Side-chain replacements in an antibody Fv against a Clostridium botulinum phage protein

The site on this phage protein from Clostridium botulinum posed a mixed chemical problem. Its helical face set the greasy Leu51 among the carboxylates of Asp47, Glu50 and Glu58, with a strand carrying Thr33 and Glu34 alongside. A binder had to cover nonpolar surface while accommodating charges that are costly to remove from water.

Target sequence: MNMKKCTYVAILTQDLECGGYCITFPDFKGCITEGDDIADAYYMAHDALELHLTGMLEDGDEIPSPTDLKDIKLEKGQYTMIVQVEV

Starting Fv: VH: EVQLQQSGPELVKPGASVKMSCKASGYTFTKFYMHWVKQKPGQGLEWIGFINPGYGLTKYNEKFKGKATLTSDKSSSTAYMELSSLTSKDSAVYYCARIQPFGRPNHYWGQGTTLTVSS VL: DVLMTQTPLSLPVSLGDQASISCRSSQSLLGYDGVNLLEWYLQKPGQSPKLLIYKATIRKSGVPDRFSGSGSGTDFTLKISRVEAEDLGVYYCFQYLNNTVTFGGGTKLEIK

Here is the predicted structure of the unmutated complex.
């Protein structure tokens, strides 16, 4: 079976009390993780998205269309990352 | 059908190391985390950590850092756990488990590997 | 780290009794989607743990309806309306947030 590339936006929110970043996905409200710094956040976001999507596919869930980056409204202290996984 | 087959029981002396295995089948090994869990006789479940076999990412319960080392072999779809500097406190049943986060219910457990550390 | 406290540690019952098991977490298990990420497992002697309840309230397929889960945030309860012999064993609550897993200490359901 051919691997399918899926691309979604992750939102990184800096946790000022604990350090690091909380990572959420607008298209997957239950897909949440965290990273210790920006570089770690990238890998954690990729792993979380891949695991979430793979679980959805195994369970037969519909995969939502990605929210366009331009439609993301960021709050103060937030960043975006573009995350691509193969599933 | 998803299956996790663990290696057989181990009887070892204090101070030694042991490496036990968990062979996965029925799913794409690299796409799910593999967790390890300790259970001493008559006691509760204690999370050791996980490995992401796809990228080698590991995370450990702080209590087991320096005690447990998690590895995997993609070609054989096998996860491994090595326990070092064994003492009688390490005598337990050890489970591997494919546990999903995010509220998903389909979790799969191995049958457990019994480790006995005896002088 | 999320701490999970179960009470009681031992719950002696007669068959047919109601049973109630409490679990408290040190942090809220309520996700951004409004879903409580709390699970309940049963481990029978000599077996690996088996999932009973996920998302705090949803029974896994094949689990009898005498099992029910309730609660939100940090306080959760598993109830068994009429205990049967097959229900005996150790019950664990469980959380899996932020790539970290914690089990509660366990509650042994046993015959008086």
């Amino acid at each position: 079976m051919n691997m399918k590339k899926c691309t979604y936006v992750a939102i990184l929110t800096q946790d000022l009390e604990c350090g690091g970043y909380c990572i959420t996905f607008p298209d997957f409200k239950g897909c949440i993780t965290e990273g210790d710094d920006i570089a770690d956040a990238y890998y954690m976001a990729h792993d979380a998205l891949e695991l979430h999507l793979t679980g959805m596919l195994e369970d037969g869930d519909e995969i939502p269309s990605p929210t366009d980056l331009k439609d993301i409204k960021l709050e103060k202290g937030q960043y975006t990352m573009i995350v691509q996984v193969e599933v | 059908e998803v299956q996790l087959q663990q290696s057989g029981p181990e009887l070892v002396k204090p101070g030694a190391s042991v490496k036990m295995s968990c062979k996965a089948s029925g799913y794409t090994f690299t796409k799910f985390y593999m967790h390890w869990v300790k259970q001493k006789p008559g006691q509760g479940l204690e999370w050791i950590g996980f490995i992401n076999p796809g990228y080698g990412l590991t995370k450990y319960n702080e209590k087991f850092k320096g005690k447990a080392t998690l590895t995997s072999d993609k070609s054989s779809s096998t996860a491994y756990m090595e326990l070092s500097s064994l003492t009688s406190k390490d005598s337990a049943v050890y489970y591997c488990a494919r546990i999903q986060p995010f509220g998903r219910p389909n979790h799969y457990w191995g049958q457990g590997t019994t480790l006995t550390v005896s002088s | 780290d999320v701490l999970m406290t179960q009470t009681p540690l031992s719950l002696p019952v007669s068959l047919g009794d109601q049973a109630s098991i409490s679990c408290r977490s040190s942090q809220s298990l309520l996700g951004y989607d409004g879903v409580n990420l709390l699970e309940w497992y049963l481990q029978k002697p000599g077996q690996s743990p088996k999932l009973l309840i996920y998302k705090a309230t949803i029974r896994k397929s094949g689990v009898p309806d005498r099992f029910s889960g309730s609660g939100s945030g940090t306080d959760f309860t598993l109830k068994i309306s009429r205990v049967e012999a097959e229900d005996l064993g150790v019950y664990y609550c469980f959380q899996y947030l932020n790539n970290t897993v914690t089990f509660g200490g366990g509650t042994k359901l046993e015959i008086k």

Nothing was measured at the bench: all structures and effects on binding were computed. Binder residues are marked HC (heavy chain) or LC (light chain), and unmarked residues belong to the target. Numbering is sequential along each chain. Each mutant was made from the running best, initially the starting Fv, and compared with it.

1. The predicted affinity conferred by LC Asp33→Glu trailed that of the running best. In CDR-L1, the aspartate had rested against Lys29. Glutamate barely reached that lysine, although LC Tyr32 now packed against it. With charge conserved, the extra methylene probably spoiled the fit.

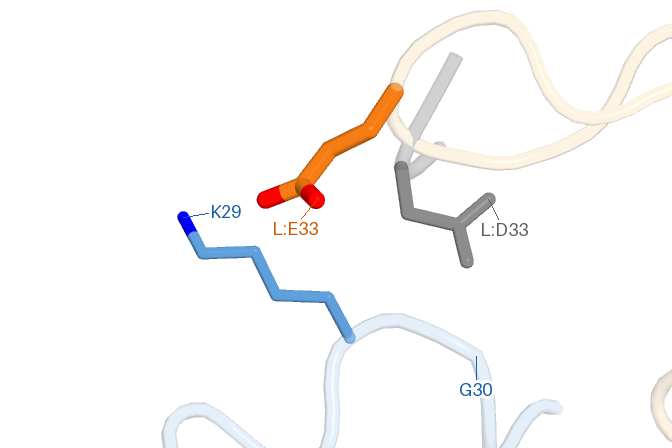
LC Asp33→Glu near Lys29 and Gly30, with the old side chain gray, the new one orange and target residues blue. Each close-up shows one of several predicted models, with close polar atoms joined by dashes; the text counts only contacts that most of the models share.

2. For HC Tyr33→Met, the model returned impaired binding. The CDR-H1 tyrosine had packed against Leu51. Methionine kept that contact and added Asp47, while HC Lys59 gained salt bridges to Asp36 and Asp40 and contact with Met44. These additions did not explain the loss; a rigid ring may have suited this surface better than a flexible thioether.

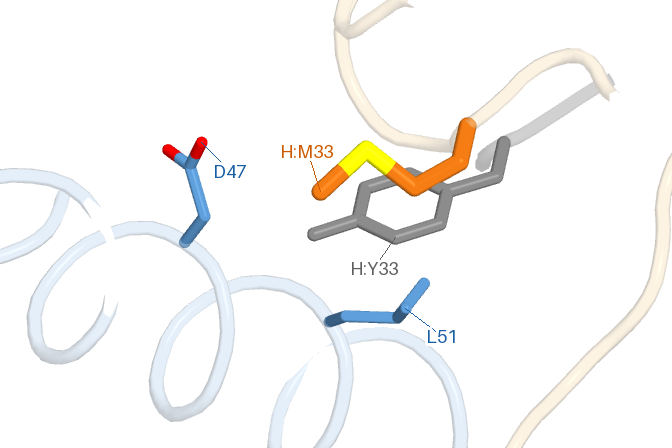
HC Tyr33→Met with Asp47 and Leu51.

3. With LC Asn98→Ser applied, the interaction was predicted to strengthen. Both side chains at this CDR-L3 position packed against Glu34 and hydrogen-bonded to it. Elsewhere, HC Tyr33 gained a hydrogen bond to Asp47, and HC Lys59 paired with Asp36 and Asp40. The smaller residue may have let the Fv settle more favorably. This mutant became the running best.

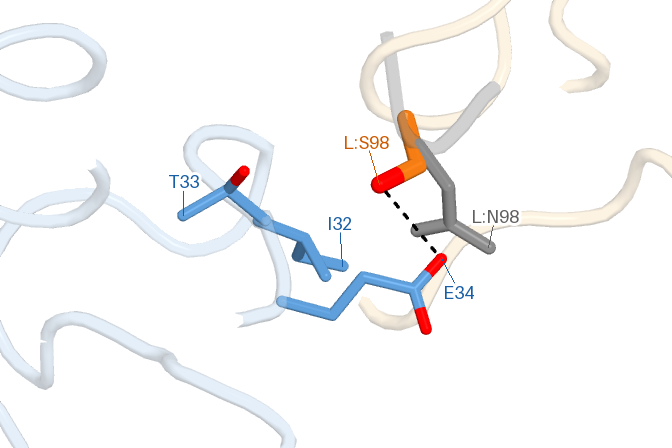
LC Asn98→Ser beside Ile32, Thr33 and Glu34.

4. Our model estimated that LC Ser98→Gly left binding about the same. Glycine gave up the Glu34 contacts and only grazed Ile32 and Thr33, while HC Phe32 gained packing on Leu51. Small size therefore seemed more important here than the hydrogen bond. Serine was retained.

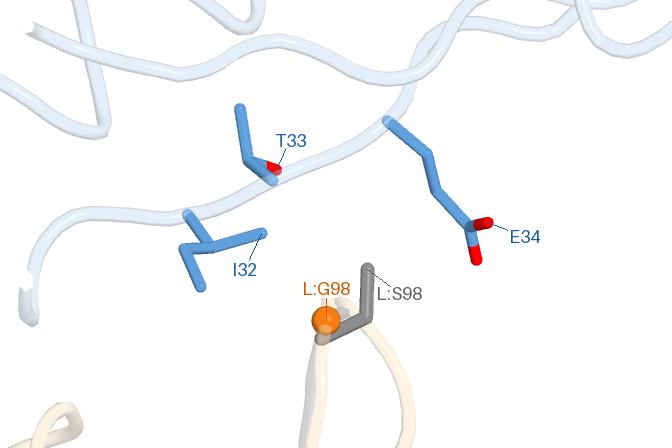
LC Ser98→Gly beside Ile32, Thr33 and Glu34.

5. The HC Lys31→Ser variant was expected to bind far more weakly than the running best. This CDR-H1 lysine had lain against Glu50, formed a salt bridge with it and hydrogen-bonded to the Glu86 backbone. The mutant could not be placed on the target with confidence, so its contacts were unknown. Serine presumably lacked the reach and charge to serve both partners.

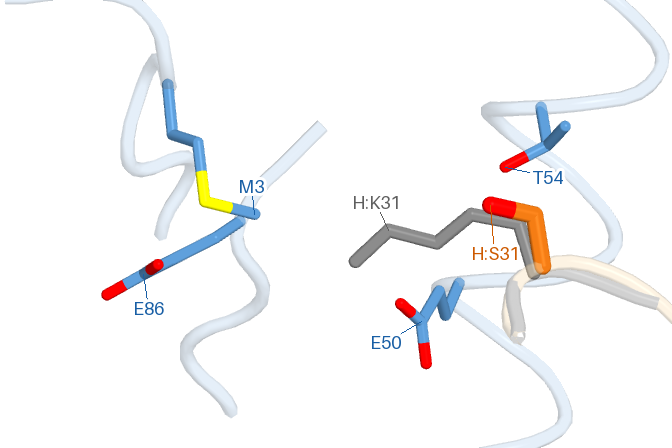
HC Lys31→Ser with Met3, Glu50, Thr54 and Glu86.

6. Once LC Leu97→Ala was introduced, the modelled interaction weakened. Leucine and alanine alike made only marginal contact with Ile32, so the contacts offered no explanation. The leucine may have helped support the shape of CDR-L3.

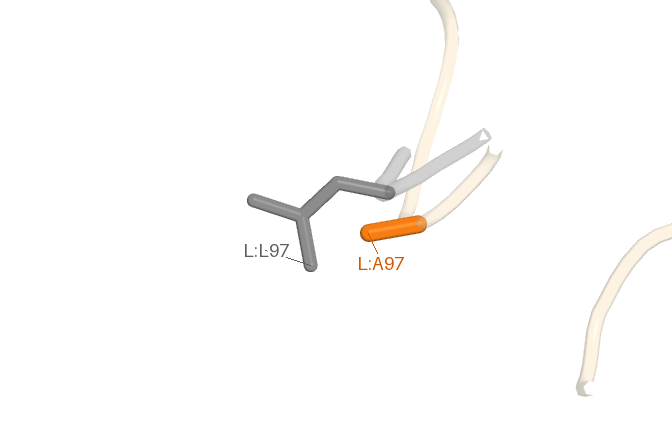
LC Leu97→Ala, with no target residue close enough to be drawn.

7. The computed affinity conferred by HC Pro101→His fell far below that of the running best. Proline had packed against Leu51 from CDR-H3, whereas the histidine mutant yielded no reliable binding geometry. A larger, polar ring probably suited that greasy spot poorly, and the loop may also have needed proline's backbone restraint.

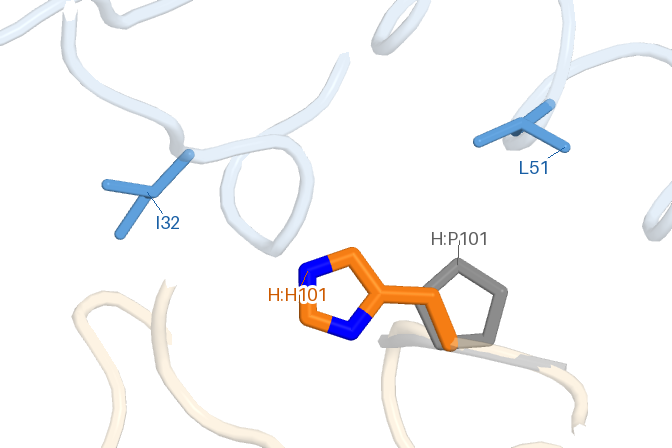
HC Pro101→His with Ile32 and Leu51.

8. For HC Leu57→Arg, the model indicated improved binding. The CDR-H2 leucine had scarcely touched Met44 and Asp47. Arginine packed against Tyr43 and formed a salt bridge with Asp47, plausibly turning an underused position into a match for both an aromatic ring and an acid. The replacement was carried forward.

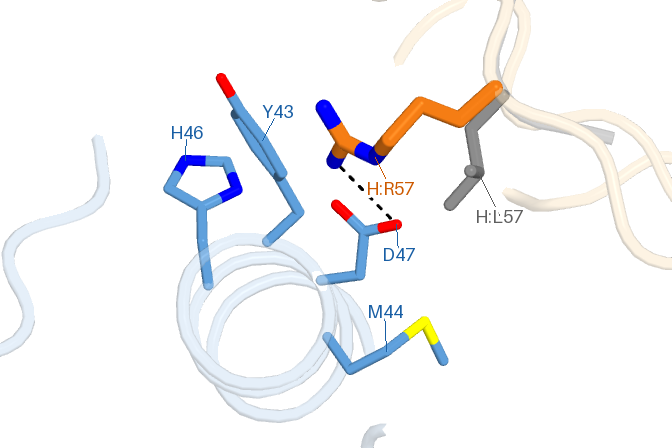
HC Leu57→Arg among Tyr43, Met44, His46 and Asp47.

9. With HC Arg57→Lys applied, binding was predicted to weaken. Lysine paired with Asp40 instead of Asp47 and left Tyr43. Hydrogen bonds from HC Arg104 to the Gly55 backbone and from LC Asn99 to the Glu34 backbone also disappeared. Positive charge alone seemed insufficient, perhaps because the flat guanidinium group packed better against the tyrosine.

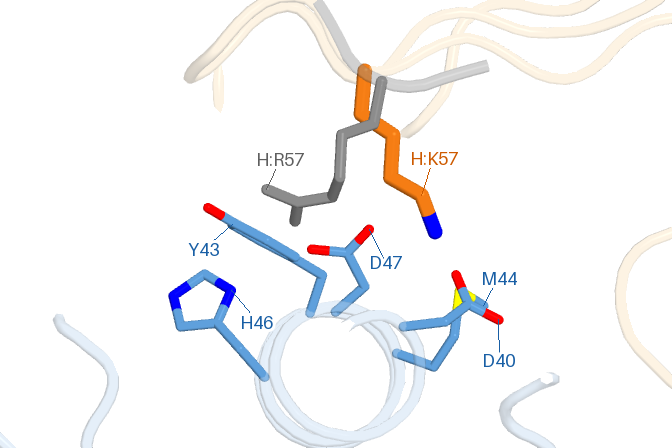
HC Arg57→Lys with Asp40, Tyr43, Met44, His46 and Asp47.

10. Our model estimated that LC Leu97→Arg diminished binding. Arginine, like leucine, only brushed Ile32. HC Phe102 gained contact with Gly30, LC Tyr32 with Cys22, and LC Asp33 bonded to the Gly30 backbone. However, HC Lys59 lost its salt bridges and HC Gln100 its hydrogen bond to Glu58. Together with the alanine result, this suggested that a bulky nonpolar residue helped position the loops.

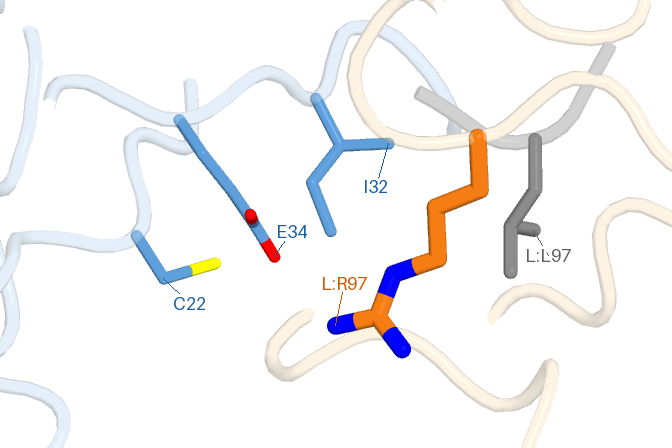
LC Leu97→Arg with Cys22, Ile32 and Glu34.

11. The HC Tyr55→Asn variant was expected to bind about as tightly as the running best. In CDR-H2, packing against His46 gave way to a hydrogen bond with Asp47. HC Arg57 switched its salt bridge from Asp47 to Asp40, and LC Asn99 lost its bond to the Glu34 backbone. Gains and losses apparently balanced, and tyrosine stayed.

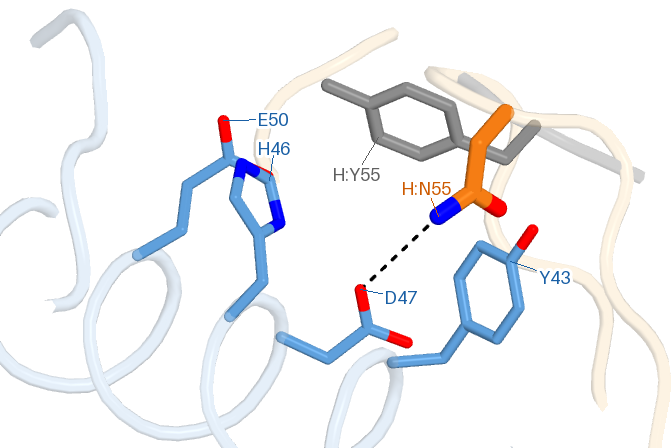
HC Tyr55→Asn with Tyr43, His46, Asp47 and Glu50.

12. Once HC Gln100→Asp was introduced, the computed interaction weakened. The CDR-H3 glutamine had hydrogen-bonded to Glu58; aspartate merely grazed Leu51. HC Phe32 and HC Phe102 gained packing around Leu51, but HC Lys59 lost Asp36, LC Asp33 lost Gly30, and LC Ser98 no longer packed on Glu34. A new carboxylate near Glu58 was probably repelled.

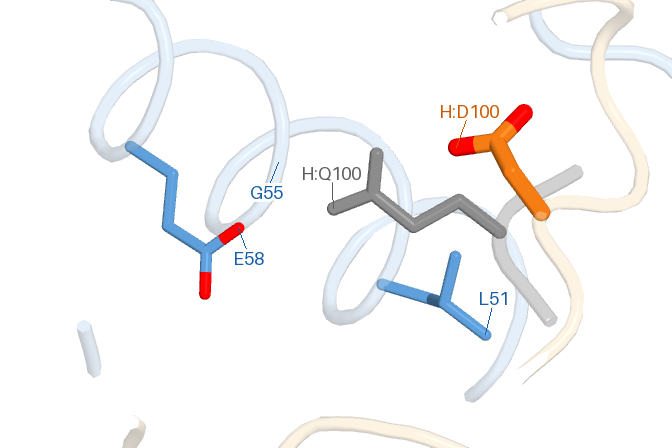
HC Gln100→Asp with Leu51, Gly55 and Glu58.

13. The predicted affinity conferred by HC Arg98→Ser trailed that of the running best by a wide margin. From the base of CDR-H3, arginine had formed a salt bridge with Glu58. Serine made no persistent target contact, and LC Asp33 slipped off Gly30. The likely cost was leaving Glu58 without its countercharge.

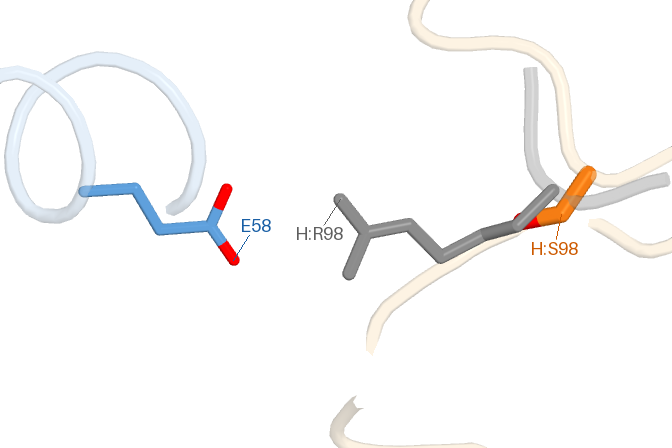
HC Arg98→Ser with Glu58.

14. For HC Phe102→Gly, the model reported improved binding. The CDR-H3 ring had packed against Cys31, Ala48 and His52, whereas glycine hardly touched Gly30. HC Phe32 gained Leu51, and HC Tyr55 gained packing and a hydrogen bond with Glu50. Meanwhile, HC Tyr33 and HC Gln100 lost their hydrogen bonds to Asp47 and Glu58, and LC Asp33 left Gly30. The contacts did not clearly explain the gain, though removing the ring may have relieved crowding or loop strain. This mutant became the running best.

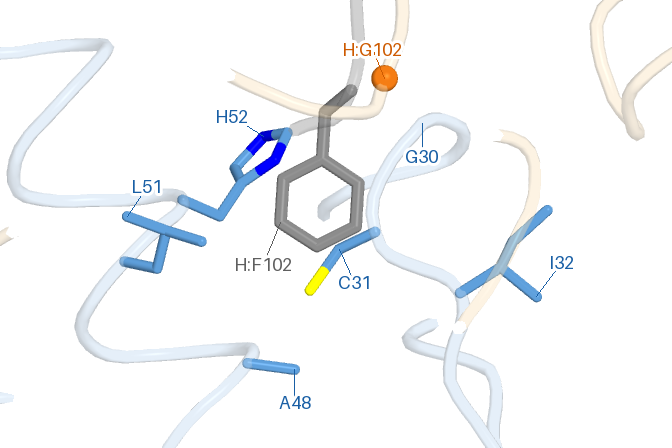
HC Phe102→Gly with Gly30, Cys31, Ile32, Ala48, Leu51 and His52.

15. With LC Asn99→Gly applied, the interaction was predicted to weaken. This CDR-L3 asparagine had hydrogen-bonded to Thr33 and the Glu34 backbone while packing against Glu34. Glycine only skimmed Ile32 and Thr33. An amide, able to donate and accept hydrogen bonds, appeared well matched to this strand.

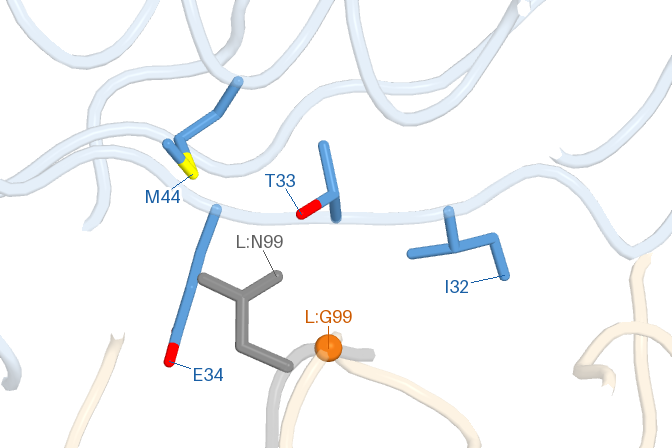
LC Asn99→Gly with Ile32, Thr33, Glu34 and Met44.

16. Our model estimated that HC Phe32→Met greatly diminished binding. The CDR-H1 ring had spanned Leu51, Thr54 and Glu58, and methionine failed to reach the last. HC Tyr55 lost Glu50 and HC Gln100 lost Leu51. New contacts from HC Tyr33 to Asp47, LC Asp33 to Gly30 and LC Val35 to Lys29 did not compensate. The broad, rigid ring probably both covered the helix and organized its neighbors.

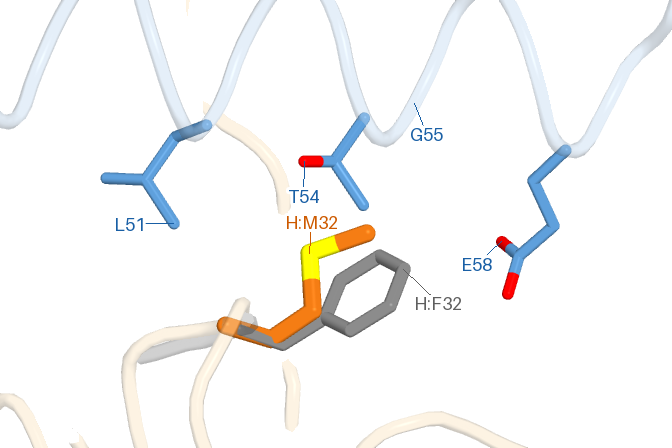
HC Phe32→Met with Leu51, Thr54, Gly55 and Glu58.

The overall best design was mutant 14, carrying LC Asn98→Ser/HC Leu57→Arg/HC Phe102→Gly. It was predicted to bind far better than the starting Fv, with a confidently modelled interface.

Final Fv: VH: EVQLQQSGPELVKPGASVKMSCKASGYTFTKFYMHWVKQKPGQGLEWIGFINPGYGRTKYNEKFKGKATLTSDKSSSTAYMELSSLTSKDSAVYYCARIQPGGRPNHYWGQGTTLTVSS VL: DVLMTQTPLSLPVSLGDQASISCRSSQSLLGYDGVNLLEWYLQKPGQSPKLLIYKATIRKSGVPDRFSGSGSGTDFTLKISRVEAEDLGVYYCFQYLSNTVTFGGGTKLEIK

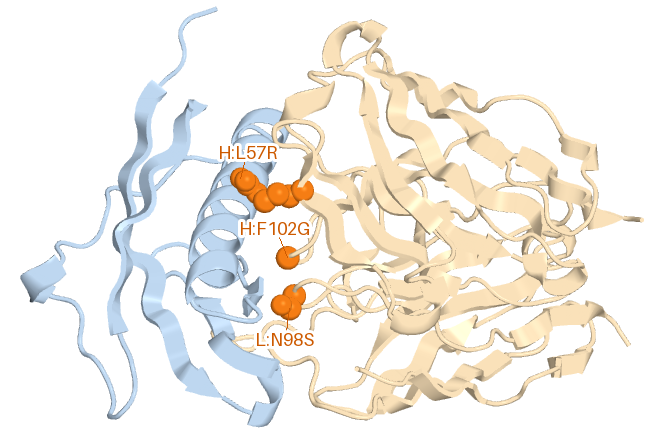
The final complex, with the target pale blue, the binder pale orange and side chains that differ from the start as orange spheres.

The predictions favored a binder that covered Leu51 with rings and met the surrounding acids with long, basic side chains. HC Phe32, HC Tyr33 and HC Pro101 supplied the cover, while HC Lys31 engaged Glu50, HC Arg98 engaged Glu58, and HC Arg57 reached Asp47 and Tyr43. HC Lys59 and HC Arg104 also formed salt bridges, although neither was varied. Near the strand, the model preferred an amide at LC 99, leucine at LC 97 and a small residue at LC 98. It also favored glycine over phenylalanine at HC 102 and tolerated either tyrosine or asparagine at HC 55.

The largest predicted losses came from removing the charges at HC 31 and HC 98 or replacing HC Phe32 and HC Pro101. The model also argued against an acid at HC 100, methionine at HC 33, and even the conservative choices of lysine at HC 57 and glutamate at LC 33.